# A minibinder against the edge strand and helices of PqqD

The target was PqqD from Calotrichaceae, a pyrroloquinoline quinone biosynthesis protein, possibly represented here by a single domain. The site comprised a strand, its flanking loops and an adjoining helical surface rich in basic and hydrophobic side chains.

Target sequence: MFNSMINHNCPRLVKGARLFWDDVRQQKFLLFPEGALVLNNTSWDILQLCDGRHTVTDIVGILSAEYSHPNIEPDVLKLLNKITERGFLYYDPSSI

Starting binder, 92 residues: NPNPRRVRAVREIDGEEVDIEVILRKEGEKIVVEIRFTYPPGSPFKELIGNGSSKDPEKILEHVERVLDKQGAEAEEIIEKLEKELEIVASQ

Here is the predicted structure of the unmutated complex.
Amino acid sequence: MFNSMINHNCPRLVKGARLFWDDVRQQKFLLFPEGALVLNNTSWDILQLCDGRHTVTDIVGILSAEYSHPNIEPDVLKLLNKITERGFLYYDPSSI
Amino acid sequence: NPNPRRVRAVREIDGEEVDIEVILRKEGEKIVVEIRFTYPPGSPFKELIGNGSSKDPEKILEHVERVLDKQGAEAEEIIEKLEKELEIVASQ
């Protein structure tokens, strides 16, 4: 039911995947060698925190406060799972 | 004036109805492919775009199948349609 192991881990974008704002297209991208993923605003904000230094709990807390939104956690978990399944994200244990 | 060929499909992926478009065109001796997934409103993604190129049509098919499999989209019907479109593109 609860994914406690992932909540203590720090998601990190893999080498070769990077976030990019395209001013011409006015679109937020996750770029990788064989393509691109166009992100909505929430997904963009989540992935900006995926630097290996924020736990999933940290990310939920930061964005919940920023959006004044009481139930952001399902959106965070859904995005993190989708990106991980695609091979663009992995998890480190909390190093702090 | 290039004549790109397109194969369209709709798939349900993780409870979302995703539009898939595979676009083929000839650039010199290479075939260039773009695979575009368009997600419904409310999805964390707006689009996913995969790209590839090869002189070999079979490698194009292998690449498209790999992308579709990775995204959880059933590939068989799309690949069958792409085989026909690749013959047209290769002849341009």

At the start, binder strand 4 paired with the target strand running from Ala36 to Leu39, and the preceding binder loop lay against target Leu79, Lys82 and Ile83. All structures and binding outcomes here were predicted, and none was measured. Each design was built on, and compared with, the best one so far, called the working design.

## Binder helix 1

The first design combined H63M and K70R. Binder His63 had only grazed target Glu34, while Lys70 had rested on target Arg86 and hydrogen-bonded to its backbone. In short, binding was likely better, and both changes entered the working design.

Met63 still grazed Glu34, and Arg70 just brushed target Glu34, Glu85 and Arg86. Elsewhere, binder Leu48 reached target Phe32 and binder Arg66 formed a salt bridge with Glu34, while the binder's Glu16 and Lys46 lost contact with target Lys78 and Leu39, respectively. The gain may have come from this resettling, but neither change could be credited alone.

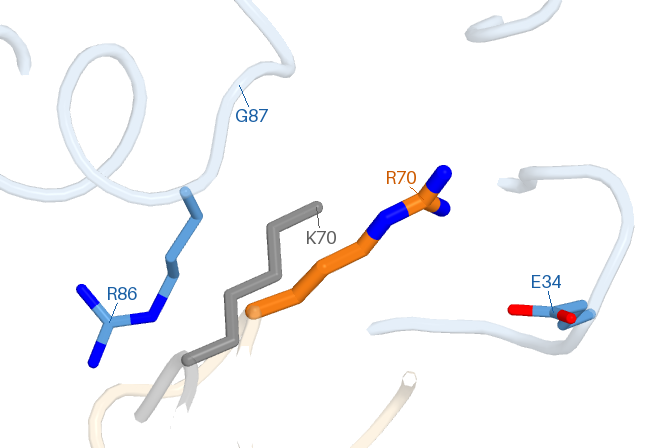
K70R near target Glu34, Arg86 and Gly87, with the old side chain in gray, the new one in orange and target residues in blue. In every panel, a dashed line is a polar contact in that particular model; some don't hold up in repeat predictions, and the text doesn't count them.

## Around target Lys82

E16R reversed the charge of binder Glu16, which had formed a salt bridge with target Lys82. Predicted affinity was lower than that of the working design. The bridge was gone and Arg16 lay near target Lys78, so repulsion had probably replaced attraction.

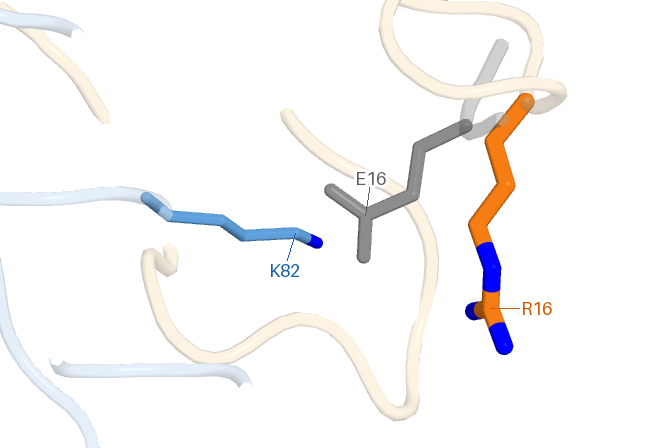
E16R beside target Lys82.

D14N neutralized binder Asp14, which had formed salt bridges with target Lys82 and Arg86 despite lying near the like-charged Glu85. The change brought a large decline in predicted binding. Asn14 hydrogen-bonded to Glu85 but made neither bridge, and binder Phe45 lost contact with target Leu39. Pairing with two basic residues was apparently worth much more than relieving one repulsion.

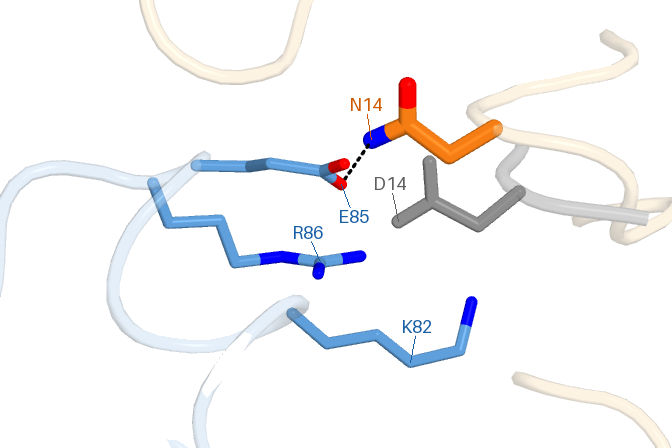
D14N with target Lys82, Glu85 and Arg86.

F45Q replaced binder Phe45, whose ring had nestled among target Leu37, Leu39, Leu79, Lys82, Ile83 and Arg86. The verdict was likely much worse binding. No reliable bound arrangement emerged, so new contacts could not be read. A flexible, polar glutamine was presumably a poor substitute for a ring in this largely hydrophobic pocket.

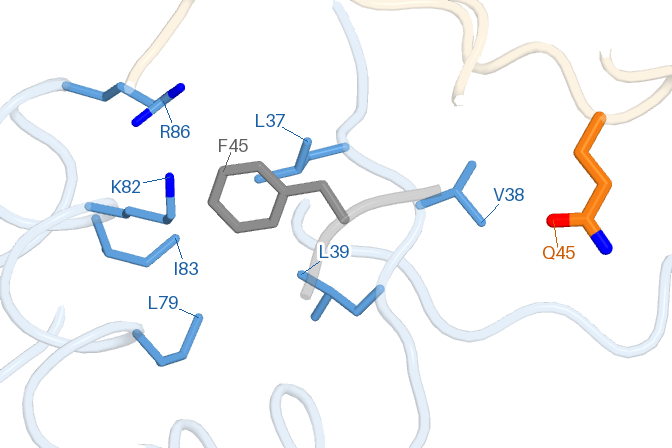
F45Q laid onto the earlier design's pose, among target Leu37, Leu39, Leu79 and Ile83.

## Along the strand pairing

K46Y changed binder Lys46, which had made a backbone hydrogen bond with target Val38 and lain against Val38 and Asn40. Modelled affinity was higher, and Tyr46 was carried forward. It kept those contacts and added target Leu39, while binder Phe45 drew away from target Arg86. With so little new contact, the benefit may have owed more to removing the lysine's positive charge than to adding a ring.

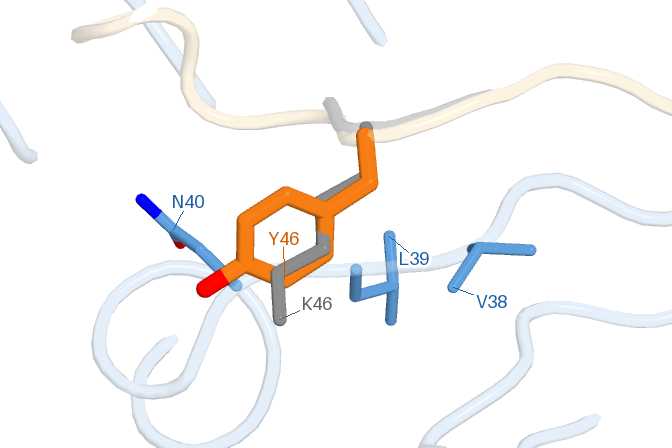
K46Y alongside target Val38, Leu39 and Asn40.

Y39W enlarged binder Tyr39 on strand 3, which in the working design had leaned on target Leu37. Predicted binding declined sharply. The binder shifted on the target, Trp39 only skimmed target Arg86, and binder Asp14 lost both salt bridges. The larger ring probably could not fit without displacing the binder.

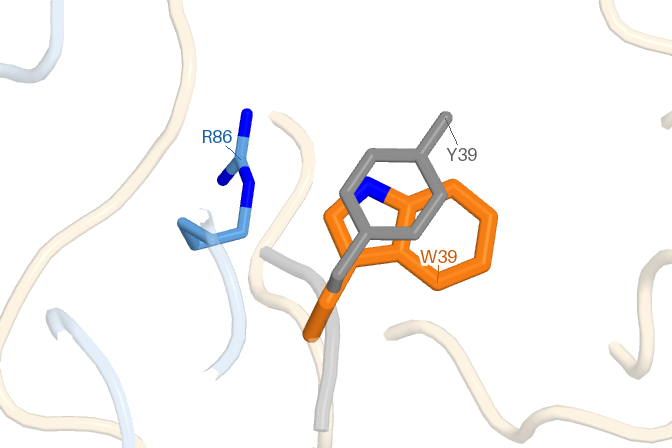
Y39W near target Arg86, with the old binder laid onto the new pose.

Y46P and N51H were made together. Binder Tyr46 had paired through its backbone with target Val38 and touched residues 38 to 40, while binder Asn51 had made a backbone hydrogen bond with target Glu34. Binding was likely far worse, and the complex could not be modelled with confidence. Proline lacks a backbone NH and tends to distort strands, making it a plausible cause, but His51 could also have contributed.

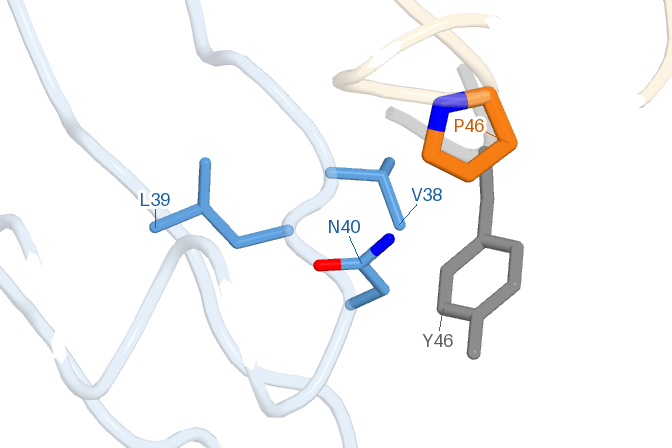
Y46P beside target Val38, Leu39 and Asn40.

N51K altered only binder Asn51, the backbone partner of target Glu34. Against the working design, computed affinity was much lower. The backbone bond survived, but lysine made no salt bridge with Glu34. Elsewhere, binder Asp14, Glu16 and Leu48 lost their contacts with target Arg86, Lys82 and Phe32, respectively. This suggested a disturbance across the interface, though the local contacts did not explain it.

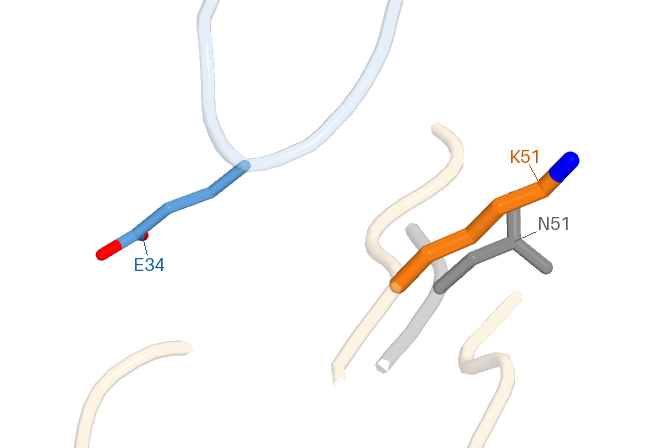
N51K next to target Glu34.

## Strand 2 and helix 2 of the binder

E16Q kept the size of binder Glu16, the salt-bridge partner of target Lys82, but removed its charge. The result was a large decline in predicted binding. Gln16 made no lasting contact. Binder Phe45 regained target Arg86, but binder Asp14 lost its bridge to that residue, Gln71 stopped resting on it, and Arg70 left target Phe88. Together with E16R, this suggested that negative charge suited this position near the target's lysines.

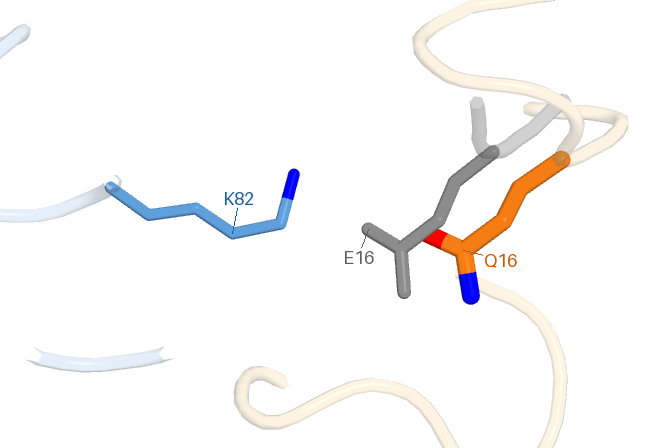
E16Q beside target Lys82.

E80R reversed the charge of binder Glu80 on helix 2, which had made no sustained contact with the target. Binding was likely worse. Arg80 made none either, so contacts offered no explanation. An effect on the binder's fold or overall charge was possible.

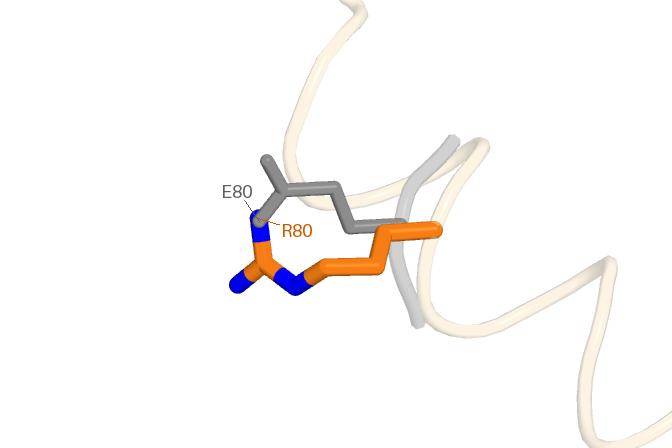
E80R, with no target residue close enough to be drawn.

## The binder loop and strand 4

F45M and Y46R changed two neighbors. Binder Phe45 had sat among target Leu37, Leu39, Leu79, Lys82 and Ile83, and Tyr46 had lain along target residues 38 to 40, backbone-bonded to Val38. Predicted affinity was far lower, and no dependable pose was found. Methionine may have filled the pocket poorly, or restoring a positive charge at 46 may have hurt; the pair could not separate these effects.

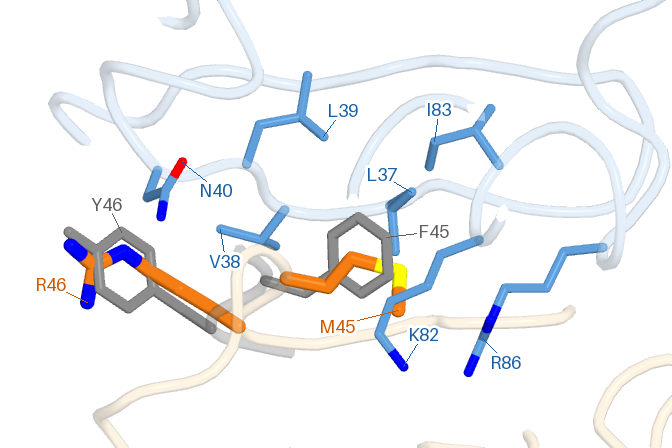
F45M and Y46R near target Leu37, Val38, Leu39, Asn40 and Ile83.

Y46E put an acid in place of binder Tyr46, which had touched target Val38, Leu39 and Asn40. It produced no real shift in predicted binding, and Tyr46 stayed. Glu46 retained the backbone bond and its contacts with Val38 and Leu39, losing only Asn40, while binder Phe45 again reached target Arg86. The aromatic ring thus appeared dispensable.

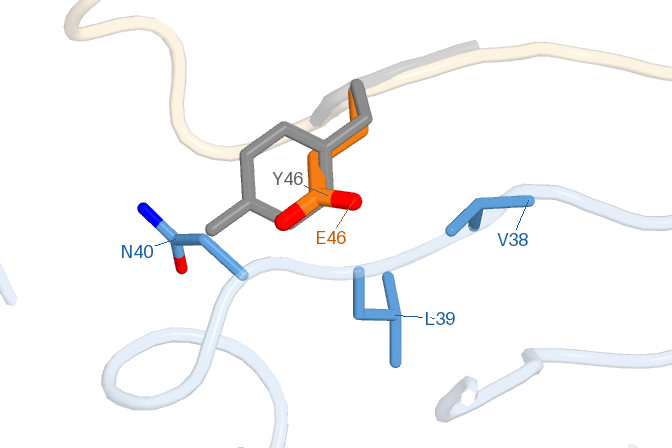
Y46E along target Val38, Leu39 and Asn40.

P44F replaced binder Pro44, which had rested on target Leu79 and Lys82 while its backbone hydrogen-bonded to target Asn40 and Ser43. The outcome was likely better binding, and Phe44 joined the working design. It preserved these contacts and also spread against target Ser43, Asp75 and Lys78. Covering more of the helical surface, including the hydrocarbon stretches of the lysines, probably outweighed the accompanying loss of the bridge between binder Glu16 and Lys82.

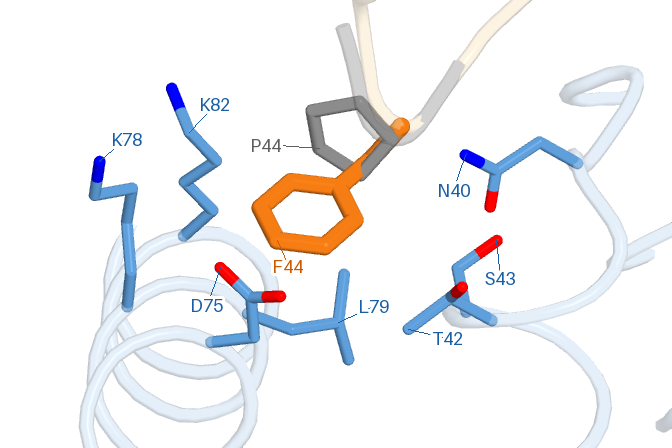
P44F among target Asn40, Ser43, Asp75, Lys78, Leu79 and Lys82.

I49M changed binder Ile49, whose contact had been a backbone hydrogen bond with target Ala36. Modelled affinity was similar, so isoleucine was retained. Met49 kept the bond and reached target Phe29. That extra contact was either worth little or perhaps offset by giving up a strand-favoring, β-branched residue.

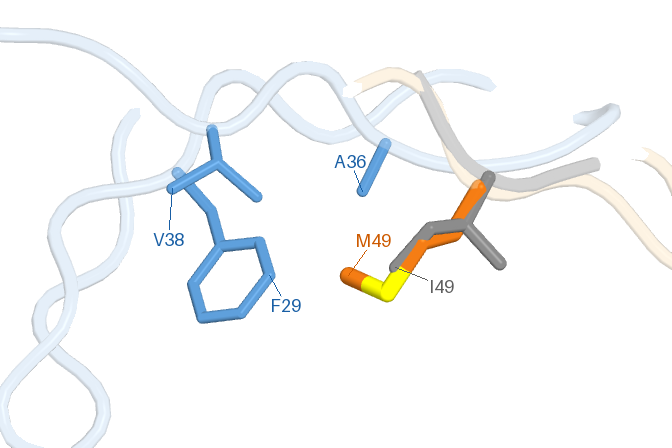
I49M with target Phe29, Ala36 and Val38.

L48I moved the side-chain branch of binder Leu48, which had pressed against target Phe32 and Leu37. This caused a steep drop in predicted binding. Ile48 held Leu37 but lost Phe32. Binder Asp14 lost its bridge to target Arg86, Arg70 lost its bond to that residue's backbone, and Phe44 no longer packed against target Ser43. Shape seemed to matter here beyond hydrophobicity, with branching nearer the backbone probably shortening the reach and unsettling the fit.

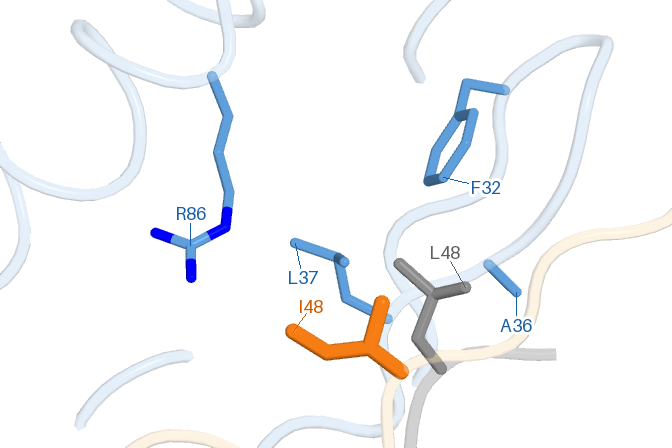
L48I among target Phe32, Ala36, Leu37 and Arg86.

S43D added a charge at the binder's own Ser43, a loop residue that had made a backbone hydrogen bond to target Asn40. Binding was likely much worse. Asp43 kept that bond, so the contacts left the loss unexplained. The serine may have helped shape the loop presenting binder Phe44 and Phe45.

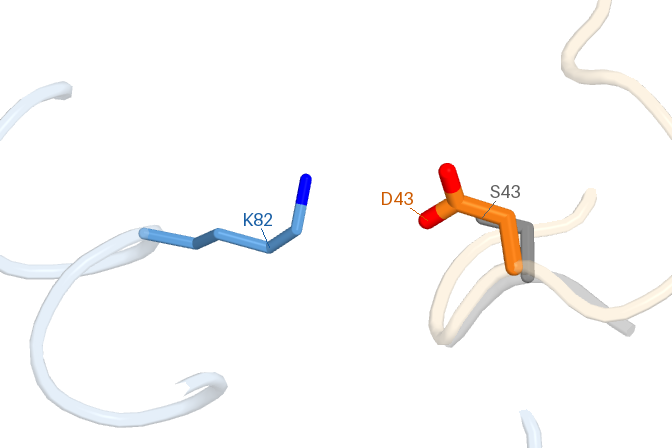
S43D near target Lys82.

Y46T shortened binder Tyr46, which had lain across target Val38, Leu39 and Asn40. Computed affinity was about the same, and the working design stood. Thr46 touched only Val38 but kept the backbone bond, while binder Met63 settled against target Glu34. Like Y46E, this suggested that strand pairing mattered more here than side-chain coverage.

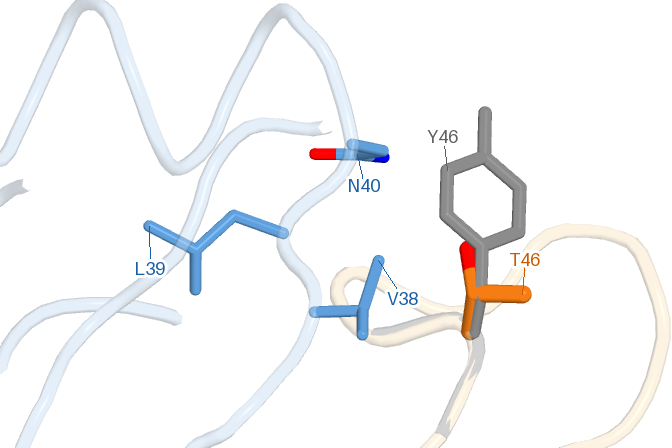
Y46T beside target Val38, Leu39 and Asn40.

## The complete interface

The best design carried P44F, K46Y, H63M and K70R. It was predicted to bind far better than the starting binder, with a confidently modelled interface.

Final binder: NPNPRRVRAVREIDGEEVDIEVILRKEGEKIVVEIRFTYPPGSFFYELIGNGSSKDPEKILEMVERVLDRQGAEAEEIIEKLEKELEIVASQ

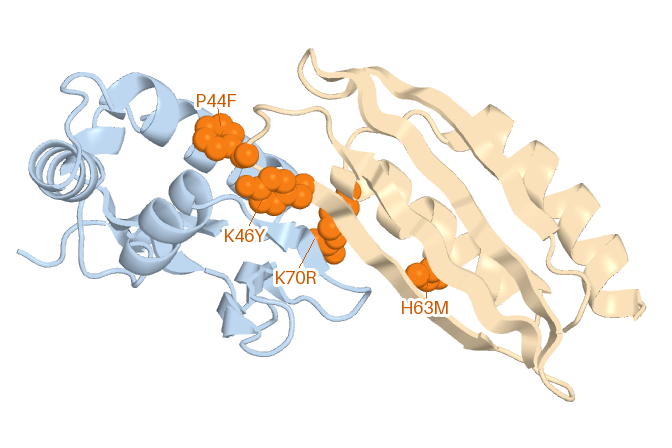
The whole final complex, with the target in pale blue, the binder in pale orange and side chains that differ from the start as orange spheres.

The predictions favored a binder strand paired with the target through backbone bonds, from binder residues 46 and 47 to Val38, 49 to Ala36 and 51 to Glu34. Tyrosine, glutamate and threonine served about equally at 46, as did isoleucine and methionine at 49. Hydrophobic anchoring came from binder Phe44 on the helical surface around target Leu79, Phe45 among target Leu37, Leu39, Leu79 and Ile83, and Leu48 against target Phe32 and Leu37.

The models also favored acids facing the target's basic patch: Asp14 bridging Lys82 and Arg86, and Glu16, although it was tested only before its bridge disappeared. From binder helix 1, Arg70 and Gln71 hydrogen-bonded to target Arg86, and Arg66 paired with target Glu34.

The predictions argued against neutralizing either acid, and against the added positive charges tried at binder positions 16, 51 and 80. They also disfavored glutamine at 45, tryptophan at 39, isoleucine at 48 and aspartate at 43. Proline or arginine at 46, methionine at 45 and histidine at 51 remained suspect, having fared poorly only in paired changes.